The binder covers a surface of an SprT-like domain-containing protein from Armatimonadota that comprises a tyrosine-bearing strand, neighbouring helical residues, a further strand, and loops rich in lysine and arginine.

Target sequence: MSRSDEVVERAALTARLWSEFDRLNLAFFDGDLTLREIRVSTRKQYGGYYRKSESLIVVSWPAYRQHGWEETINTFRHEVAHLVHLDHSRAFWTLAERLGCTKRHASPPKERSHAYCRFVYECPSCKAQLFRRKRIVRASCGRCDRAFNPAFQLRLVSSTATRQKSGEA

Starting binder sequence: QEDLEEMTDDELLDLLEQVKGELDEELEKAEEQEEEESISFAEYYVIQGNIQANYVRTKAIIKELNKRGISMFFGFPFLNLQ

Here is the predicted structure of the unmutated complex.
């Protein structure tokens, strides 16, 4: 995509988001909401944000390029709900769902840490341990032998009974 | 560790971009290691340590941004920190 085509496409995205804001505002708020600015950013590690002090919604251009309109509009509808509820309360999520935000993103899920690894495996020789969310099918200790070696096959030594064992996400 | 309160909003957003990117790289390394038939514990501990460090940094930055009235949304399927 040429640089001039990118400038045009970014402007088109911004205009499309303003059209969606106007639609939501009329349909759900009788036109009573005010939004000062919509901006498109080059940051890619998050879909967007709302900044209360400037009445500003920002969406990620790289995210739009990678995931398309459906992901971007979901982000935008989430941010529009923040004009009414700044936190992620029950009232916020009720409103966001009404506006058509069909995917939740909350704080990082608690299962990101070792606390949610159900399985502890141990080398029978060197006693080193590792934590896994899924059962190991077949692996051996790389400290004792760089290649697979059944003499150092990792053994399950602890399993926390959880609902994740049933295949739930 | 970082003096987040002294940073501008844009500096915090740039730092979040960097730290979240580093976290995602380490998560990818962890997934690749899960497929190995012989698992290096030295590499495992480094990867897990880096995941934890960057996870803590990410949460601290988001918390500071929230104090400033900036509410983040990670709308990408693989940017929801599992």
């Amino acid at each position: 995509m040429s640089r001039s085509d990118e400038v045009v496409e970014r402007a088109a995205l911004t205009a499309r988001l303003w059209s969606e804001f106007d639609r939501l505002n009329l349909a759900f708020f009788d036109g009573d909401l005010t939004l000062r600015e919509i901006r498109v950013s080059t940051r890619k590690q998050y879909g967007g944000y709302y900044r209360k002090s400037e009445s500003l919604i920002v969406v990620s251009w790289p995210a739009y390029r990678q995931h398309g309109w459906e992901e971007t509009i979901n982000t935008f509808r989430h941010e529009v709900a923040h004009l009414v509820h700044l936190d992620h309360s029950r009232a916020f999520w009720t409103l966001a769902e009404r506006l058509g935000c069909t995917k939740r993103h909350a704080s990082p899920p608690k299962e990101r840490s070792h606390a949610y690894c159900r399985f502890v495996y141990e080398c029978p020789s060197c006693k080193a341990q590792l934590f896994r969310r899924k059962r190991i099918v077949r692996a051996s200790c790389g400290r004792c032998d760089r290649a697979f070696n059944p003499a150092f096959q990792l053994r399950l030594v602890s399993s926390t009974a959880t609902r994740q064992k049933s295949g739930e996400a | 560790q970082e003096d987040l309160e002294e940073m501008t909003d844009d500096e915090l957003l740039d730092l979040l971009e960097q730290v979240k990117g580093e976290l995602d790289e380490e998560l990818e390394k962890a997934e690749e290691q899960e497929e190995e038939e012989s698992i290096s514990f030295a590499e495992y501990y480094v990867i897990q340590g880096n995941i934890q460090a960057n996870y803590v940094r990410t949460k601290a930055i988001i918390k500071e941004l929230n104090k400033r009235g900036i509410s983040m949304f990670f709308g990408f399927p693989f940017l929801n920190l599992q």

All structures and binding effects described here come from computation rather than measurement. Substitutions are in the binder, and each candidate is built on the best design so far.

## Candidate 1

The S71L/G75S variant is predicted to bind more strongly than the starting design and is carried forward. Strand residue L71 keeps the backbone pairing with target Y50 and the packing against H82, and trades serine's hydrogen bond to target L86 for nonpolar contact, plausibly a better match. Loop residue S75 only grazes target A106, but neither substitution is tested alone.

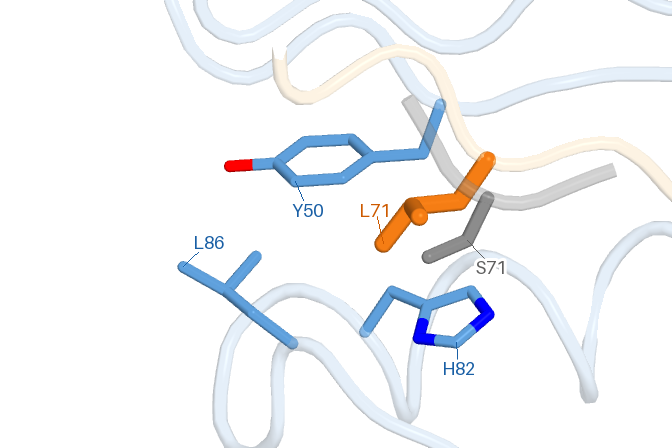
S71L near target Y50, H82 and L86, with the old side chain gray, the new one orange and target residues blue. The close-ups each come from a single predicted structure, whose polar contacts are dashed; the discussion ignores those that don't recur across predictions.

## Candidate 2

With K20I, D24N and Q52D, predicted affinity improves, and all are retained. In the first helix, I20 still lies against target Q45, while the hydrogen bond to Q45 passes from K20 to N24. Dividing packing and hydrogen bonding this way may suit the glutamine. In the second helix, D52 brushes target S113.

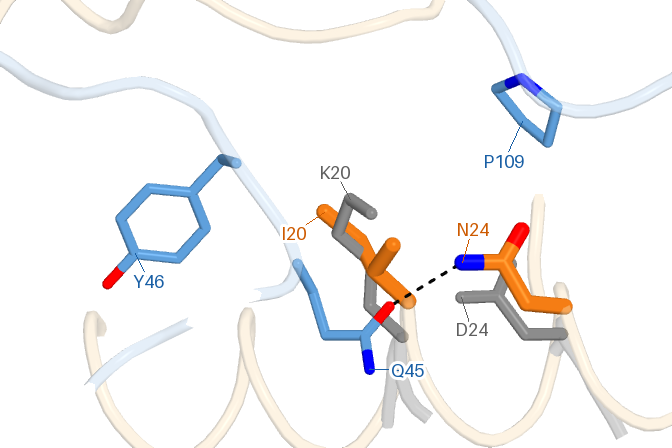
K20I and D24N near target Q45, Y46 and P109.

## Candidate 3

Against the best design so far, E31Q, F78Y and Q82N are predicted to leave binding about the same, and are not kept. Helix residue Q31 scarcely reaches target R133, and loop positions 78 and 82 lack stable contacts before and after, which probably explains the result.

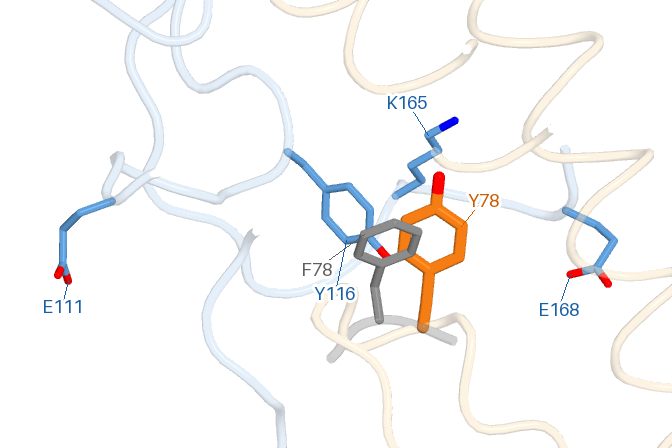
F78Y with target E111, Y116, K165 and E168.

## Candidate 4

The D14E/L27Q variant is modelled to bind about as strongly as the best design so far and is set aside. In the first helix, E14 loses aspartate's salt bridge to target R43, while Q27 exchanges contact with target P109 for packing against R112 and a hydrogen bond to the K110 backbone. Losses and gains may cancel.

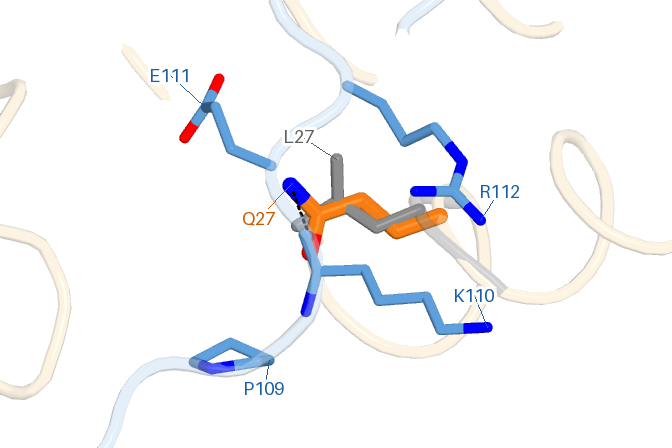
L27Q beside target P109, K110, E111 and R112.

## Candidate 5

With I20Y and G21Y, predicted affinity falls sharply, and the pair is rejected. Previously, I20 rests against target Q45 and G21 skims it. The variant cannot be placed reliably on the target, so crowding by the bulky rings is only a possible explanation.

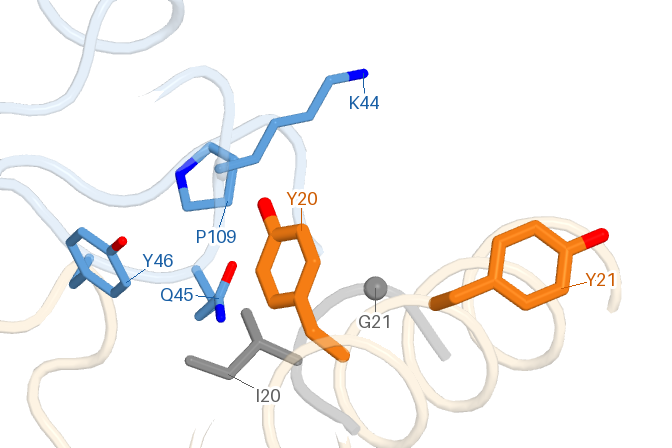
I20Y and G21Y with target K44, Q45, Y46 and P109.

## Candidate 6

Against the best design so far, M72L is predicted to give a better binder and is adopted. Both side chains pack from the binder's strand onto target Y46 and Y49, and distant binder E34 gains a backbone hydrogen bond to target R132. The local contacts do not explain the gain, though the less flexible leucine may fit the rings better.

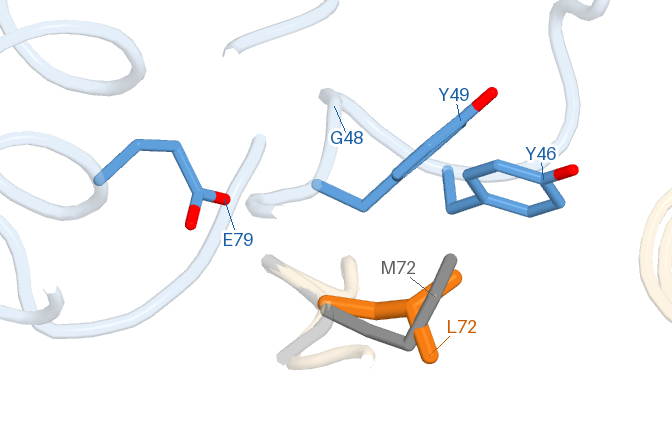
M72L near target Y46, G48, Y49 and E79.

## Candidate 7

The Y44K/F74A variant is expected to bind about as strongly as the best design so far and is not retained. In the second helix, K44 loses tyrosine's packing with target L130 and its hydrogen bond to the F131 backbone. Loop residue A74 still touches target Y46 but no longer pairs with A106. The binder shifts, and new contacts, including a salt bridge from its E28 to target R133, may compensate.

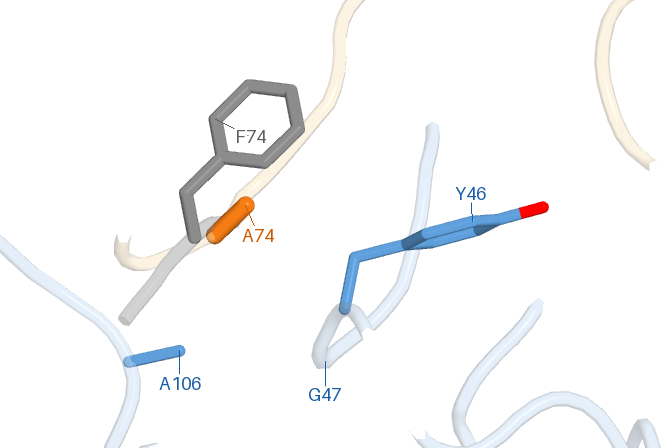
F74A near target Y46, G47 and A106, with the old binder overlaid on the new pose.

## Candidate 8

With F76A, predicted affinity weakens, so phenylalanine stays. Its ring extends from a binder loop to target R112, whereas alanine makes no lasting contact, suggesting that the larger side chain supplies useful packing.

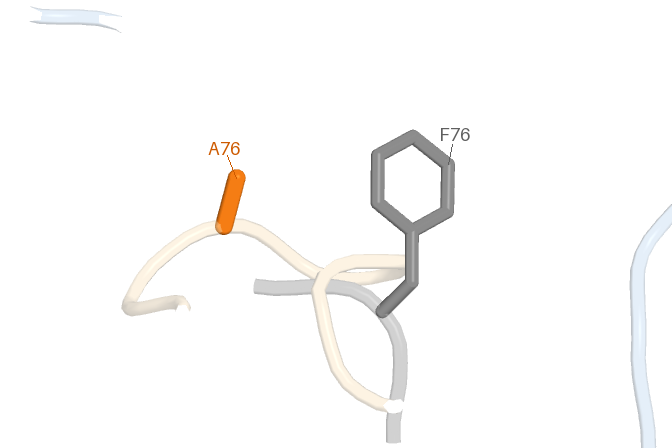
F76A, with the old binder overlaid on the new pose and no target residue near enough to draw.

## Candidate 9

Against the best design so far, E28D and F74L are predicted to yield a better binder, and both are carried forward. Helix residue E28 forms a salt bridge with target K110; D28 also engages R112, as do binder N24 and E31. L74 gives up packing with target Y46 but keeps backbone pairing with A106. Better charge pairing with this basic loop may be responsible, although the substitutions are not separated.

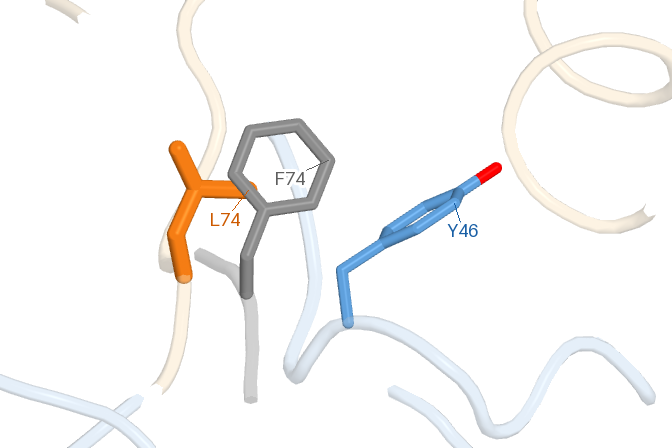
F74L beside target Y46.

## Candidate 10

The L72R variant is computed to bind far less strongly than the best design so far and is discarded. Arginine leaves target Y46 and Y49 for hydrogen bonds around T75, H78 and H105. The binder moves, and its L13 also loses target Y46. The new polar contacts apparently cannot replace nonpolar packing on the tyrosines.

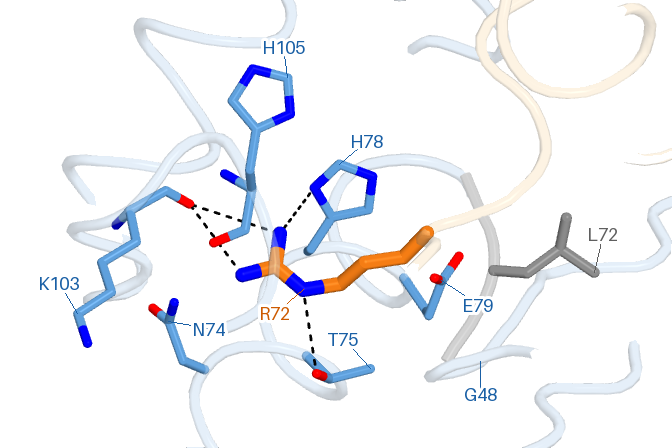
L72R near target G48, T75, H78, K103 and H105, with the old binder overlaid on the new pose.

## Candidate 11

With L13D and I51D, predicted affinity drops steeply, and neither is kept. Helix residue L13 nestles among target R43, Y46 and Y49. D13 forms salt bridges with target R43 and R51 but stops packing against Y46, and the shifted binder loses salt bridges to target K110, R112 and R133. Position 51 loses only a marginal contact with target R163, though a charge there could disturb the binder's second helix.

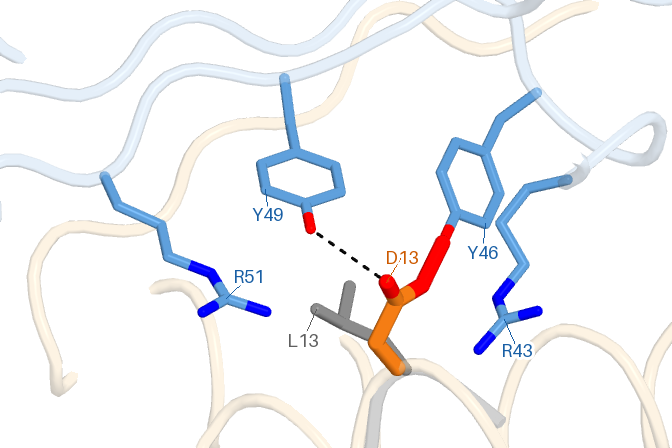
L13D among target R43, Y46, Y49 and R51, with the old binder overlaid on the new pose.

## Candidate 12

Against the best design so far, D28Y and F73L are predicted to leave a much poorer binder and are rejected. Y28 forfeits the salt bridges to target K110 and R112. Strand residue L73 stays against target T75, H78 and H105 but loses R104 and backbone pairing with G47. Lost charge, lost aromatic bulk or both may matter.

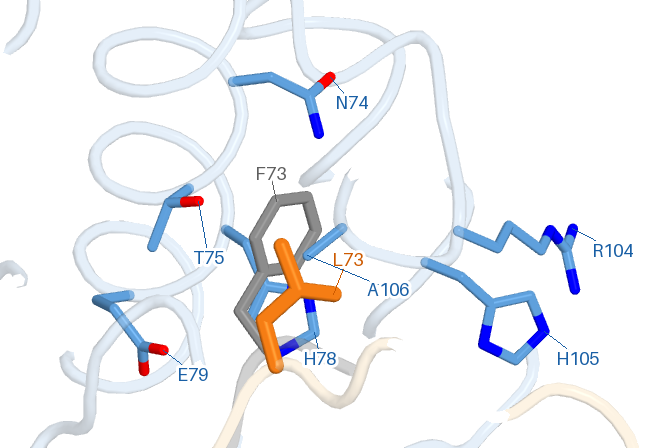
F73L among target T75, H78, E79, R104, H105 and A106.

## Candidate 13

The D28E/E31Q variant is predicted to bind less strongly than the best design so far and is dropped. Both helix positions disengage, removing their salt bridges to target K110, R112 and R133. E31Q appears tolerated in candidate 3, perhaps because E31 has no stable partner at that stage.

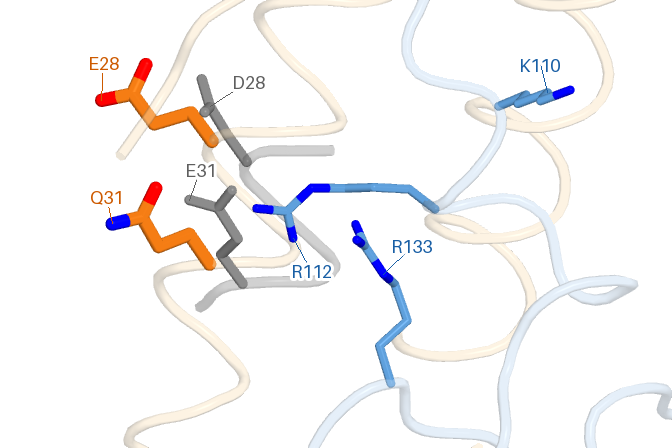
D28E and E31Q with target K110, R112 and R133.

## Candidate 14

With Y44L and D52W, computed affinity weakens, and neither is adopted. L44 loses target L130 and F131, W52 loses aspartate's salt bridge to target R163, and the binder repositions. Candidate 7 gives up the same tyrosine contacts without net cost, so the decline cannot be assigned to position 44 alone.

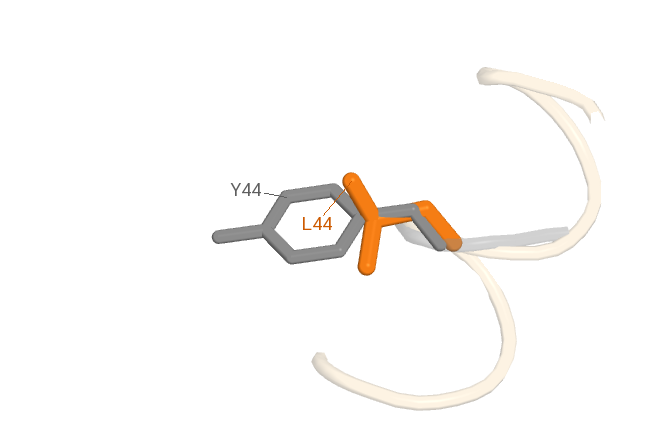
Y44L, with the old binder overlaid on the new pose and no target residue near enough to draw.

## Candidate 15

Against the best design so far, D9K, L13S and Q82R are predicted to produce a far poorer binder and are discarded. No reliable bound arrangement emerges, so explanations are tentative. Serine probably cannot reproduce leucine's packing with target R43, Y46 and Y49, and K9 may repel target R51. R82 replaces a terminal glutamine that lies against target H88.

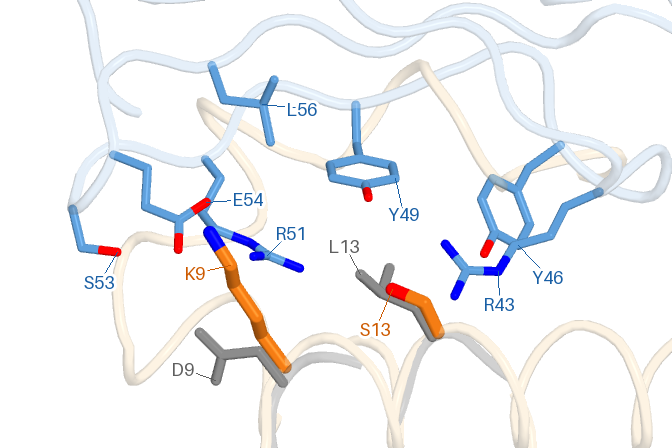
D9K and L13S near target R43, Y46, Y49 and R51, with the variant overlaid on the earlier pose.

## Candidate 16

The E17D/P77E variant is modelled to bind more strongly than the best design so far and replaces it. The shorter D17 keeps the first helix's hydrogen bonds to the backbone of target K44 and Q45, while loop residue E77 has no stable partner. Elsewhere, binder D10 gains a salt bridge to target R43, and binder F76 meets target H105, so the benefit may be indirect.

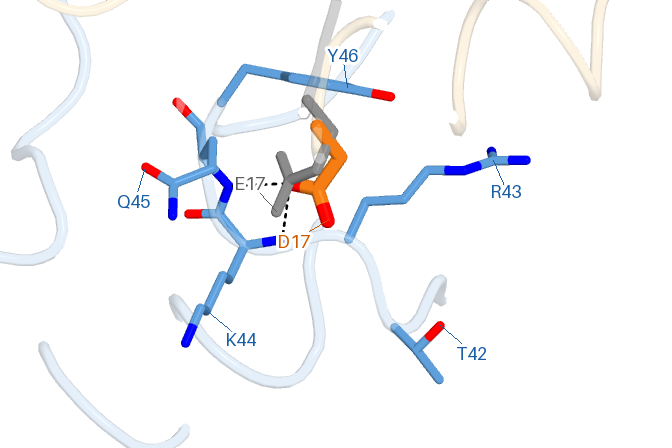
E17D beside target R43, K44, Q45 and Y46.

## Candidate 17

With D17W and L79D, predicted affinity weakens, and the pair is not kept. W17 contacts target Q45 and Y49 but loses aspartate's hydrogen bonds to the target backbone, and binder D10 and L13 lose target R43. Loop residue D79 gives up leucine's packing with target H105. Either change could account for the decline.

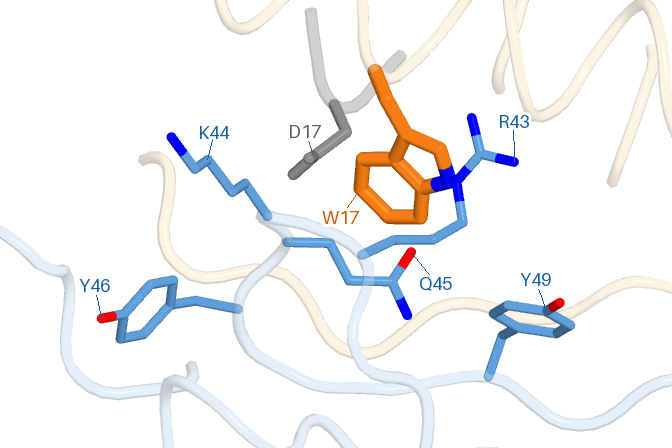
D17W near target R43, K44, Q45, Y46 and Y49.

## The resulting design

Candidate 16 is the best overall, with a confidently modelled interface and far stronger predicted binding than the start. It carries E17D, K20I, D24N, E28D, Q52D, S71L, M72L, F74L, G75S and P77E.

Final binder sequence: QEDLEEMTDDELLDLLDQVIGELNEELDKAEEQEEEESISFAEYYVIQGNIDANYVRTKAIIKELNKRGILLFLSFEFLNLQ

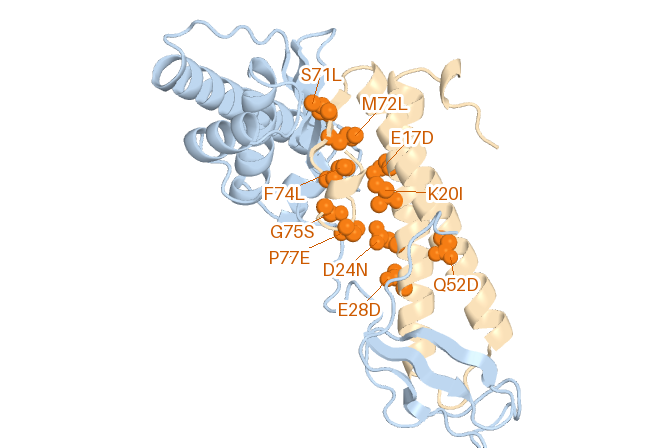
The final complex, with the target pale blue, the binder pale orange and side chains that differ from the start as orange spheres.

The predictions favor a binder strand that pairs with the backbone of target G47, G48 and Y50 and presents hydrophobic side chains: L71 against target H82 and L86, L72 against target Y46 and Y49, and F73 against target T75, H78 and H105. In the following loop, phenylalanine is preferred to alanine at 76.

Along the first helix, they favor nonpolar L13 on the target tyrosines, I20 and N24 around target Q45, and acidic residues toward the basic surface: positions 9, 10, 14 and 17 near target R43, K44 and R51, and D28 and E31 at target K110 and R112. Binder I39 and F41 cover target L130 and L154 but remain untested.

The predictions disfavor arginine at 72 and, on the less certain evidence of combined substitutions, small polar residues at 13, bulky aromatics at 17, 20 and 21, and removal of the acidic charges at 28 and 31.